An aspartate on a strand of the target, a KTSC domain-containing protein, stood out at the binding site, where it formed salt bridges with both a lysine and an arginine of the starting nanobody (VHH).

Target sequence: MQRYANRSGHSGVVAYELGADSITVKFTGGDRYLYDTDTTGADHIARMRELAREGQGLSTYISQHVRDRYARKLD

Starting nanobody: QLQLVESGGGLVQAGGSLRLSCTASGSTKVMGWFRQGPGKEREFVAVINLERGKVYYVDSVKGRFTISRDNAKNTLYLQMNSLKSEDTAVYYCAALTSSEPFLMYWGKGTRVTVSS

In silico complex, binder last:
Amino acid sequence: MQRYANRSGHSGVVAYELGADSITVKFTGGDRYLYDTDTTGADHIARMRELAREGQGLSTYISQHVRDRYARKLD
Amino acid sequence: QLQLVESGGGLVQAGGSLRLSCTASGSTKVMGWFRQGPGKEREFVAVINLERGKVYYVDSVKGRFTISRDNAKNTLYLQMNSLKSEDTAVYYCAALTSSEPFLMYWGKGTRVTVSS
Repeated sequence: MQRYANRSGHSGVVAYELGADSITVKFTGGDRYLYDTDTTGADHIARMRELAREGQGLSTYISQHVRDRYARKLD
Repeated sequence: QLQLVESGGGLVQAGGSLRLSCTASGSTKVMGWFRQGPGKEREFVAVINLERGKVYYVDSVKGRFTISRDNAKNTLYLQMNSLKSEDTAVYYCAALTSSEPFLMYWGKGTRVTVSS
């Protein structure tokens, strides 16, 4: 997984991994969530991938716009 | 809204010990400590994942700091031993809830100053 820059210093996101049409997000404490176009929606996936690479705004975007629409909670 | 209240900060000599406390107003699944030193970014210190039963530390505090929890009091502790001047920081309690697992809640912080 690639480290999330966490430019704000206040995000609970630790790391992410970009798939072809997906993103996996790891949170503080080790929980990981897979988001994909089928479950989350293509527009959300595109935006989340942008925010992940920028290192800011990802957790806020998830909380406000995506909520519980992940494909799977991993391990 | 989850509330986190820290206490136990203060002034201590290098080599000394402090115990920080953080009481949560509700149920949490992850609780931990972060710190922000003078002129530095906020950094991870220690976390307990209550669902997984796992504890994680940043390398610089391993063997010196111990995180623990009293479930009956809904209180998180950080026992800090062998303190160094580099541990001087505001220490923040942080938590994730089961109902909002993507939004991290923060306490207001407690100041720890380590003097030589």

Residues are numbered sequentially along each chain, not by an antibody scheme. The aspartate, target Asp31, lay just past a turn at Thr28 and Gly29, and the site also included a largely nonpolar patch around target Phe27 and Ile62. All structures and binding changes were computed, and none was checked by measurement. Each swap was made in the nanobody and judged against the working design, the best one up to that point.

## Proline in place of Leu96

Leu96 only grazed target Phe27 and Thr28. Proline here greatly weakened predicted affinity, and no reliable complex was obtained. Its ring restricts the backbone and removes an amide hydrogen, which may have distorted the base of the nanobody's third binding loop.

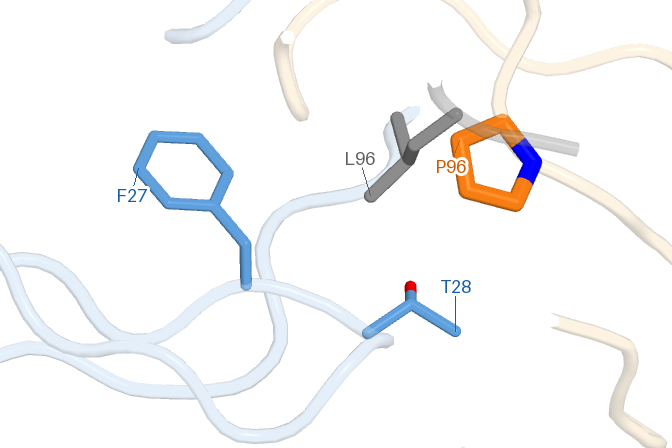
Proline (orange) in place of Leu96 (gray), with target Phe27 and Thr28 in blue. Each close-up shows one of several predicted models, with close polar atoms joined by dashes; the text goes by what most predictions agree on, which may be fewer bonds.

## Serine in place of Lys29

Lys29 formed a salt bridge with target Asp31 and a hydrogen bond to target Tyr33, close to the like charge of target Lys73. Following the swap to serine, computed affinity decreased sharply. The nanobody could not be placed with confidence, perhaps because serine supplied neither the charge nor the bulk to engage Asp31.

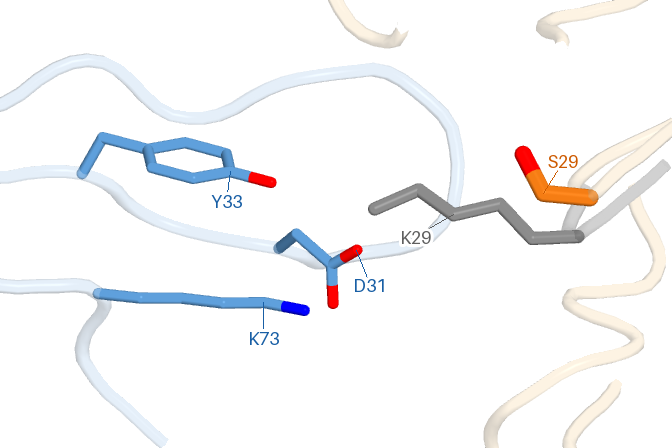
Serine in place of Lys29, with target Asp31, Tyr33 and Lys73.

## Leucine in place of Val30

Val30 rested against target Thr28 and Gly29. Set against the working design, the leucine variant was far inferior in predicted binding. No dependable arrangement emerged, and the close approach to the target's turn may have left no room for a longer side chain.

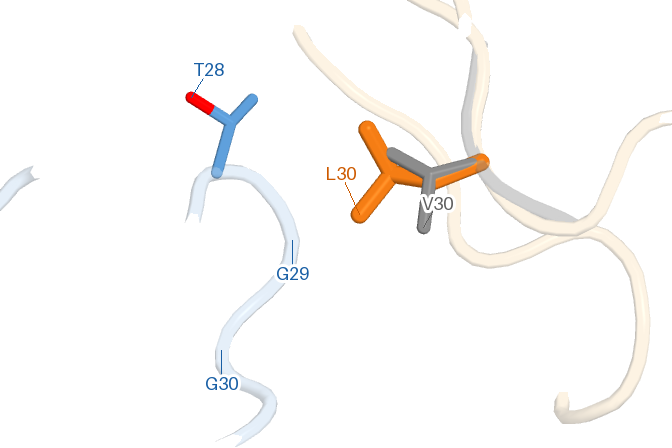
Leucine in place of Val30, overlaid on the earlier design's pose, with target Thr28, Gly29 and Gly30.

## Arginine in place of Phe102

Phe102 nestled among target Phe27, Tyr33, Ile62, Arg67 and Tyr70. Under the swap to arginine, the modelled interface became weaker. Arginine still touched target Phe27, Tyr33 and Ile62, hydrogen-bonded to the Arg67 backbone and formed a salt bridge with target Asp68, while binder Arg52 gained one with target Asp75. These additions apparently did not repay replacing a ring with a charge among nonpolar neighbours.

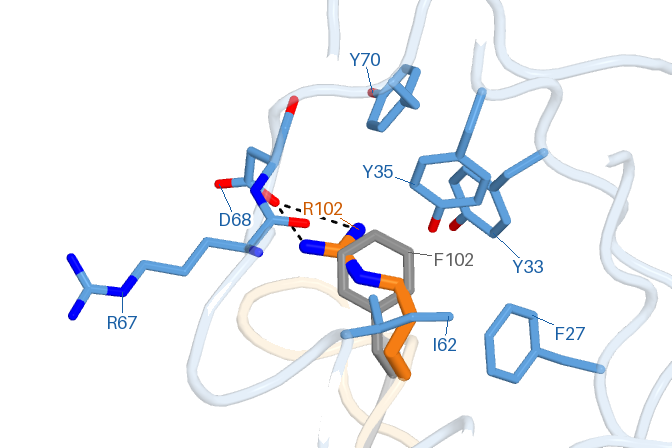
Arginine in place of Phe102, with target Phe27, Tyr33, Ile62, Arg67 and Asp68.

## Tyrosine in place of Lys29

Lys29 remained paired with target Asp31 and Tyr33. With tyrosine, predicted affinity fell steeply, and the binding geometry was uncertain. A neutral ring could not keep the salt bridge, on which this working design seemed to rely.

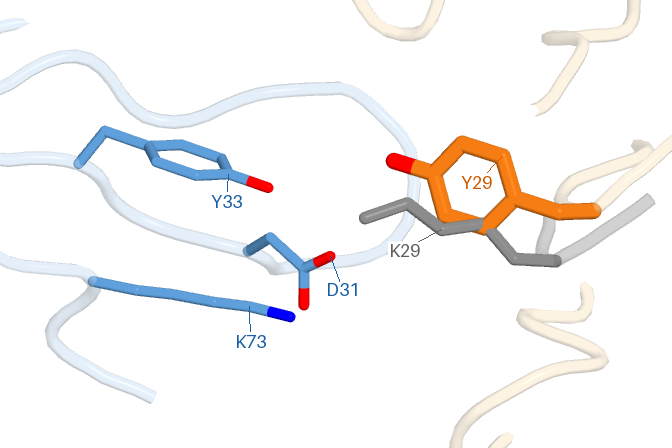
Tyrosine in place of Lys29, with target Asp31, Tyr33 and Lys73.

## Phenylalanine in place of Tyr56

Tyr56 made glancing contact with target Gly29. Phenylalanine left predicted affinity about as it was, and the swap was not kept. The new ring brushed Gly29 just as lightly, suggesting that the hydroxyl contributed little.

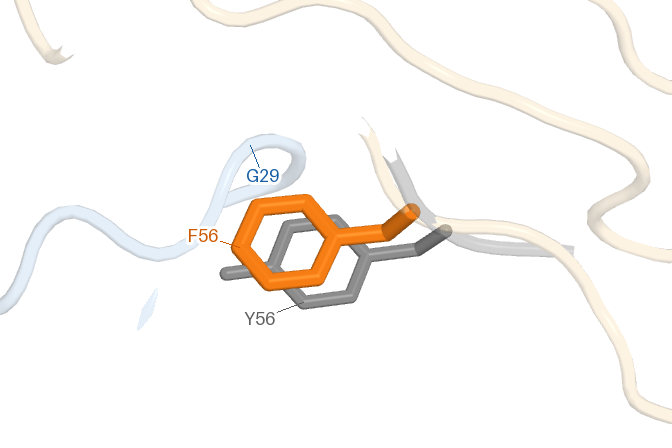
Phenylalanine in place of Tyr56, with target Gly29.

## Leucine in place of Phe102

The Phe102 ring covered the patch around target Phe27 and Ile62. Relative to the working design, computed affinity decreased greatly following the swap to leucine. The complex had no trustworthy model. Nonpolar character alone seemed insufficient, possibly because leucine was too small to span the patch.

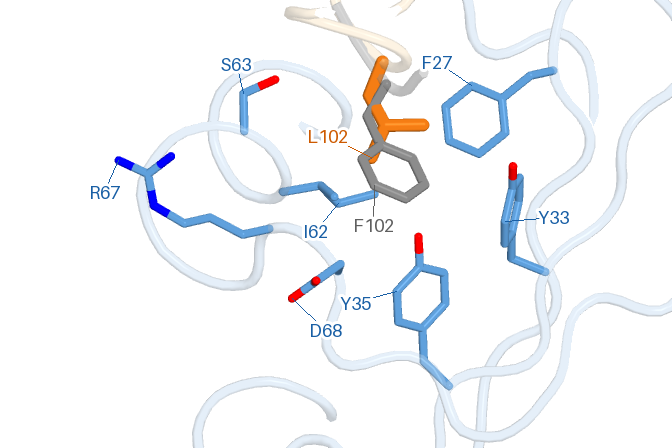
Leucine in place of Phe102, with target Phe27, Tyr33, Ile62 and Arg67.

## Valine in place of Leu96

Leu96 lay just within reach of target Phe27 and Thr28. Compared with the working design, the valine variant showed inferior predicted binding. Valine made no lasting target contact, and binder Lys29 lost its hydrogen bond to target Tyr33, so shortening this side chain may have unsettled its surroundings.

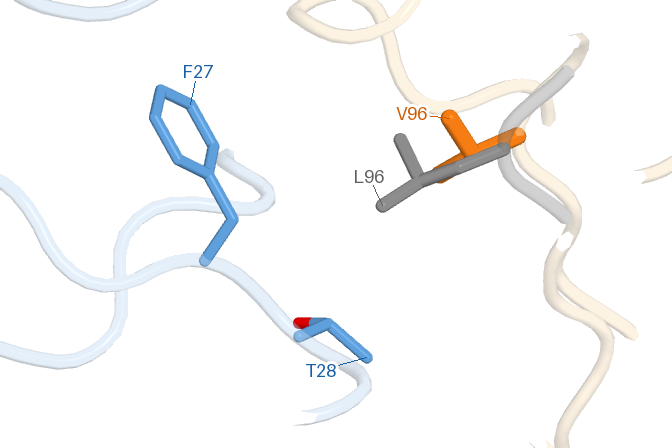
Valine in place of Leu96, with target Phe27 and Thr28.

## Asparagine in place of Arg52

Arg52 formed a salt bridge with target Asp31 and a hydrogen bond to the backbone of target Asp75. Under the swap to asparagine, the computed interface became weaker. Asparagine held no consistent contact, probably lacking the reach and charge for these acidic residues.

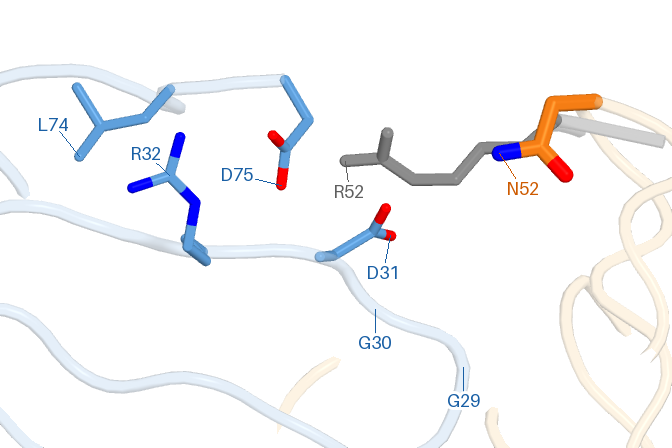
Asparagine in place of Arg52, with target Asp31 and Asp75.

## Tyrosine in place of Phe102

Phe102 contacted target Phe27, Tyr33, Ile62, Arg67 and Tyr70. With tyrosine, predicted affinity rose, and this variant became the working design. Tyr102 lay against target Phe27, Ile62, Ser63 and Arg67, while binder Leu96 settled onto target Thr28 and binder Pro101 onto target Tyr33. The ring probably preserved the nonpolar fit, with the hydroxyl suiting the polar rim near Ser63.

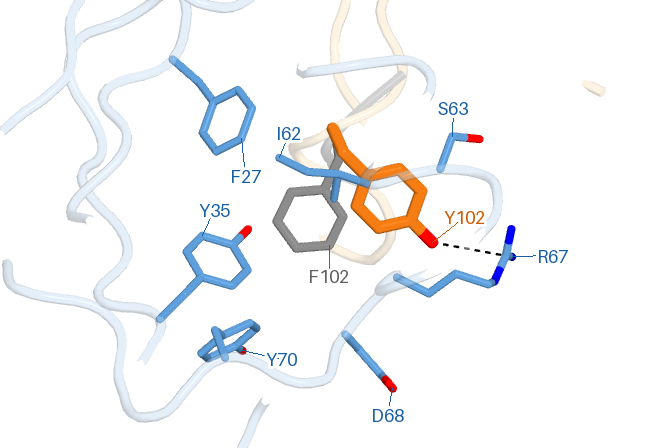
Tyrosine in place of Phe102, with target Phe27, Ile62, Ser63 and Arg67.

## Phenylalanine in place of Lys29 alongside Tyr102

Lys29 still supplied a positive partner for target Asp31. Phenylalanine greatly weakened predicted affinity, and no credible placement was found. Losing the salt bridge again appeared to cost this design more than a ring could return.

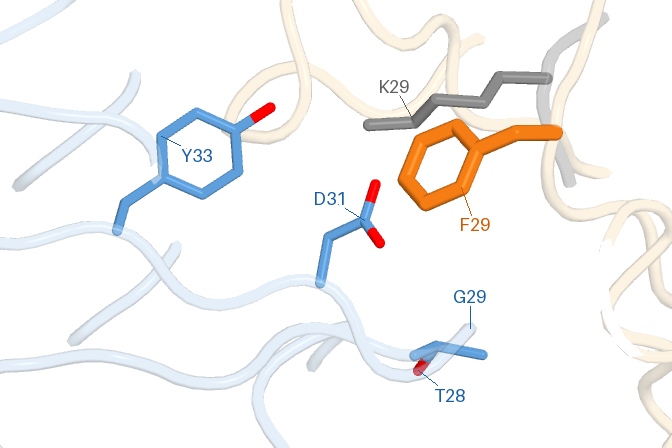
Phenylalanine in place of Lys29, with target Thr28, Gly29, Asp31 and Tyr33.

## Phenylalanine in place of Arg52

Arg52 now formed a salt bridge with target Asp31 and leaned on target Asp75. Following the swap to phenylalanine, computed affinity dropped far below that of the working design. The contacts could not be resolved, but a rigid, nonpolar ring was plausibly a poor match for this acidic surface.

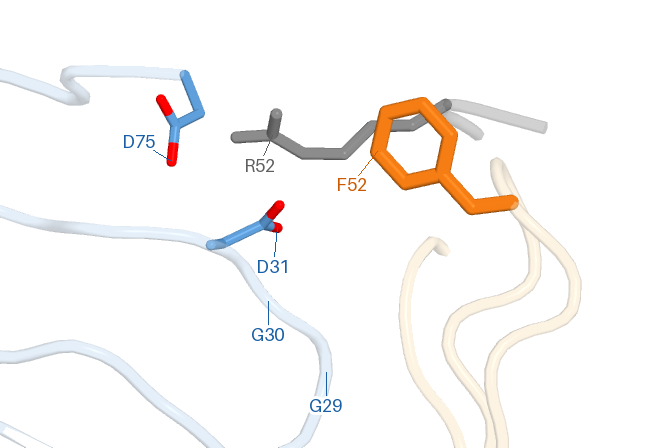
Phenylalanine in place of Arg52, with target Gly29, Gly30, Asp31 and Asp75.

## Tyrosine in place of Glu100

Glu100 scarcely reached target Arg67. Against the working design, the tyrosine variant was inferior in predicted binding. Tyrosine made no stable contact. The contacts explained little, although a longer-range attraction to Arg67 may have been lost.

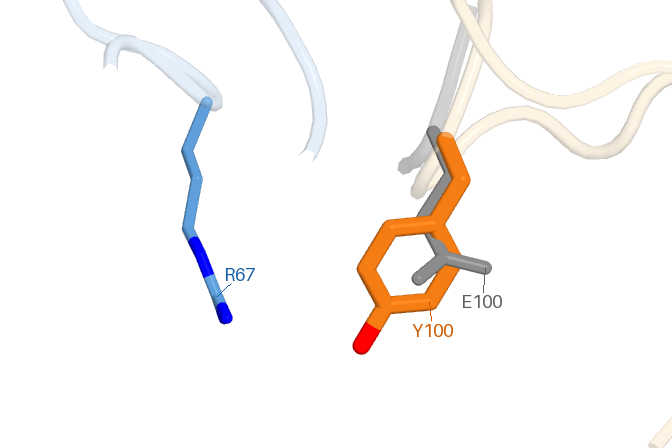
Tyrosine in place of Glu100, with target Arg67.

## Histidine in place of Met104

Met104 lay across target Gly12 and Thr28. Under the swap to histidine, the modelled interface became far weaker and had no well-defined geometry. A stiffer, more polar ring presumably could not follow this surface as flexible methionine did.

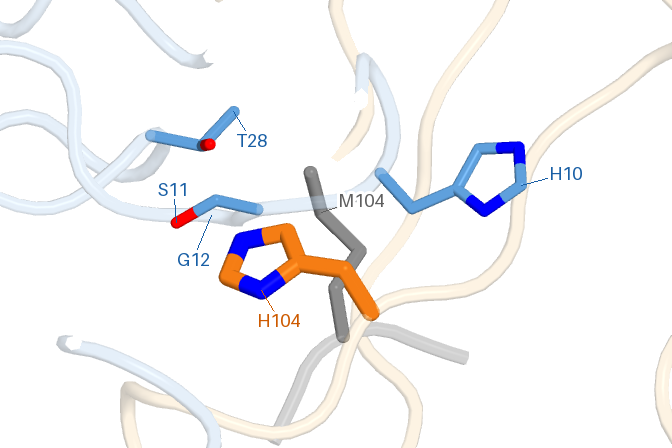
Histidine in place of Met104, with target His10, Ser11, Gly12 and Thr28.

## Arginine in place of Leu96

Leu96 now rested on target Thr28. With arginine, predicted affinity rose, and the swap was carried forward. Arg96 lay along target Phe27 and Thr28, hydrogen-bonded to the Thr28 backbone and formed a salt bridge with target Asp31. Binder Glu51 also no longer sat near the like charge of Asp31. Arginine's long stem likely served as leucine had, while its charged tip reached new partners.

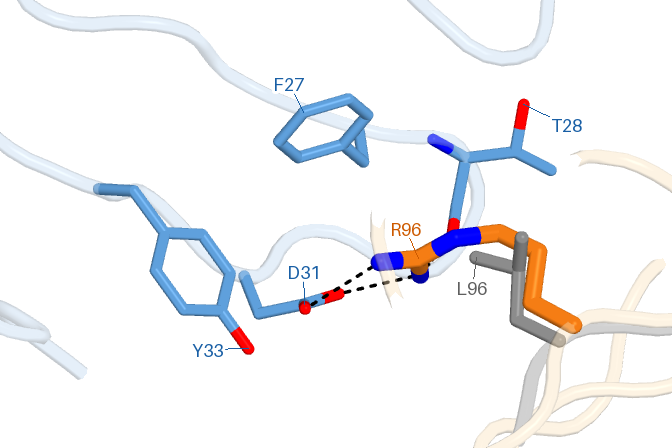
Arginine in place of Leu96, with target Phe27, Thr28, Asp31 and Tyr33.

## Phenylalanine in place of Lys29 alongside Arg96

Lys29 still bonded to target Asp31 and Tyr33, near the positive charge of target Lys73. Phenylalanine improved predicted affinity and joined the working design. Phe29 pressed against Asp31, and binder Arg52 gained contact with target Gly30.

The same swap had fared far worse when the only difference was leucine at binder position 96. With Arg96 pairing with Asp31, the lysine's charge had probably become dispensable, so a ring could offer packing without repelling Lys73.

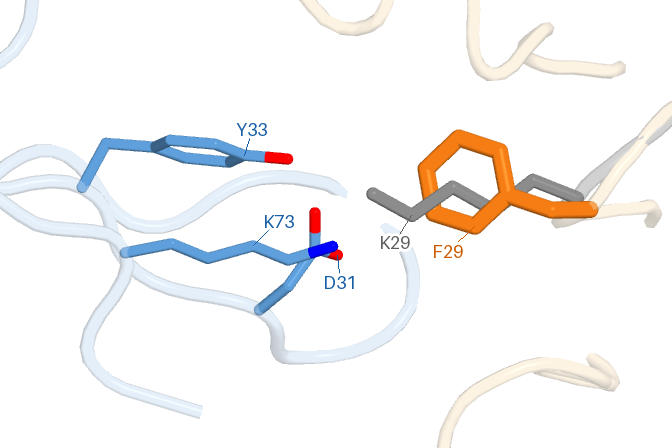
Phenylalanine in place of Lys29, with target Asp31, Tyr33 and Lys73.

## Serine in place of Met104

Met104 continued to cover target Gly12 and Thr28. Following the swap to serine, computed affinity decreased sharply, leaving no convincing complex. As with histidine, a polar side chain seemed unable to replace methionine's extended nonpolar contact.

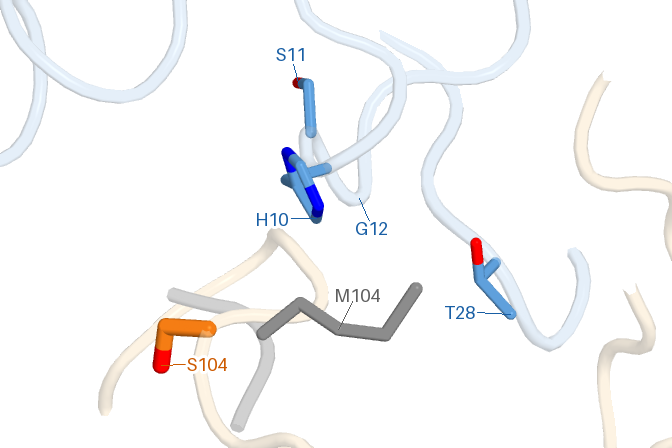
Serine in place of Met104, overlaid on the earlier design's pose, with target Gly12 and Thr28.

## Lysine in place of Arg52

Arg52 hydrogen-bonded to the backbone of target Gly29 and touched target Gly30, Asp31 and Asp75. In predicted binding, the lysine variant was essentially indistinguishable from the working design, which kept arginine. Lys52 exchanged those contacts for a salt bridge with Asp75, suggesting that either long, positive side chain could serve.

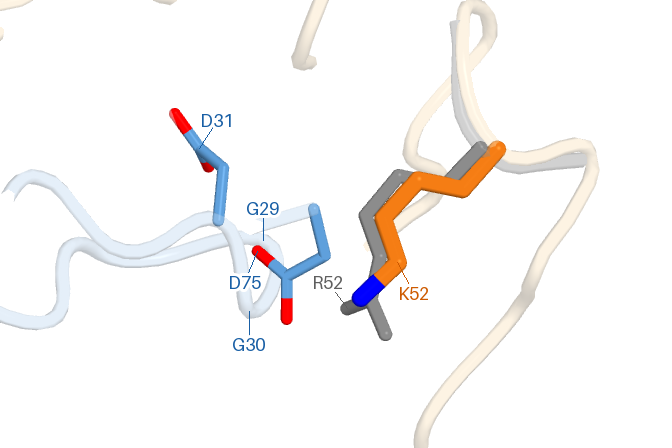
Lysine in place of Arg52, with target Gly29, Gly30, Asp31 and Asp75.

## The resulting design

The best design overall carried phenylalanine in place of Lys29, arginine in place of Leu96 and tyrosine in place of Phe102. It ranked far above the start in predicted binding, and its interface was modelled with confidence.

Final nanobody: QLQLVESGGGLVQAGGSLRLSCTASGSTFVMGWFRQGPGKEREFVAVINLERGKVYYVDSVKGRFTISRDNAKNTLYLQMNSLKSEDTAVYYCAARTSSEPYLMYWGKGTRVTVSS

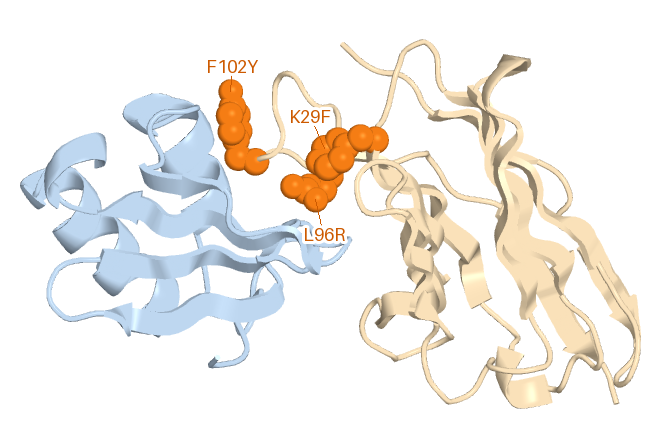
The final complex, with the target pale blue, the binder pale orange and the side chains that differ from the start as orange spheres.

The predictions favored long, positive side chains facing target Asp31 and Asp75: arginine at binder position 96, and arginine or lysine at 52. Phenylalanine was preferred at binder position 29 only once Arg96 was present. The patch around target Phe27 and Ile62 was best served by an aromatic residue at binder position 102, especially tyrosine. Binder Val30 suited the turn at target Gly29, and flexible, nonpolar Met104 suited target Gly12 and Thr28. Binder Asn49 and Trp106 hydrogen-bonded to the target backbone but were never varied.

Within the binder, the predictions argued against proline or valine at 96, leucine at 30, leucine or arginine at 102, tyrosine at 100, the neutral replacements tried at 52 and the polar ones tried at 104. They also disfavored removing the charge at 29 before target Asp31 had gained a replacement partner.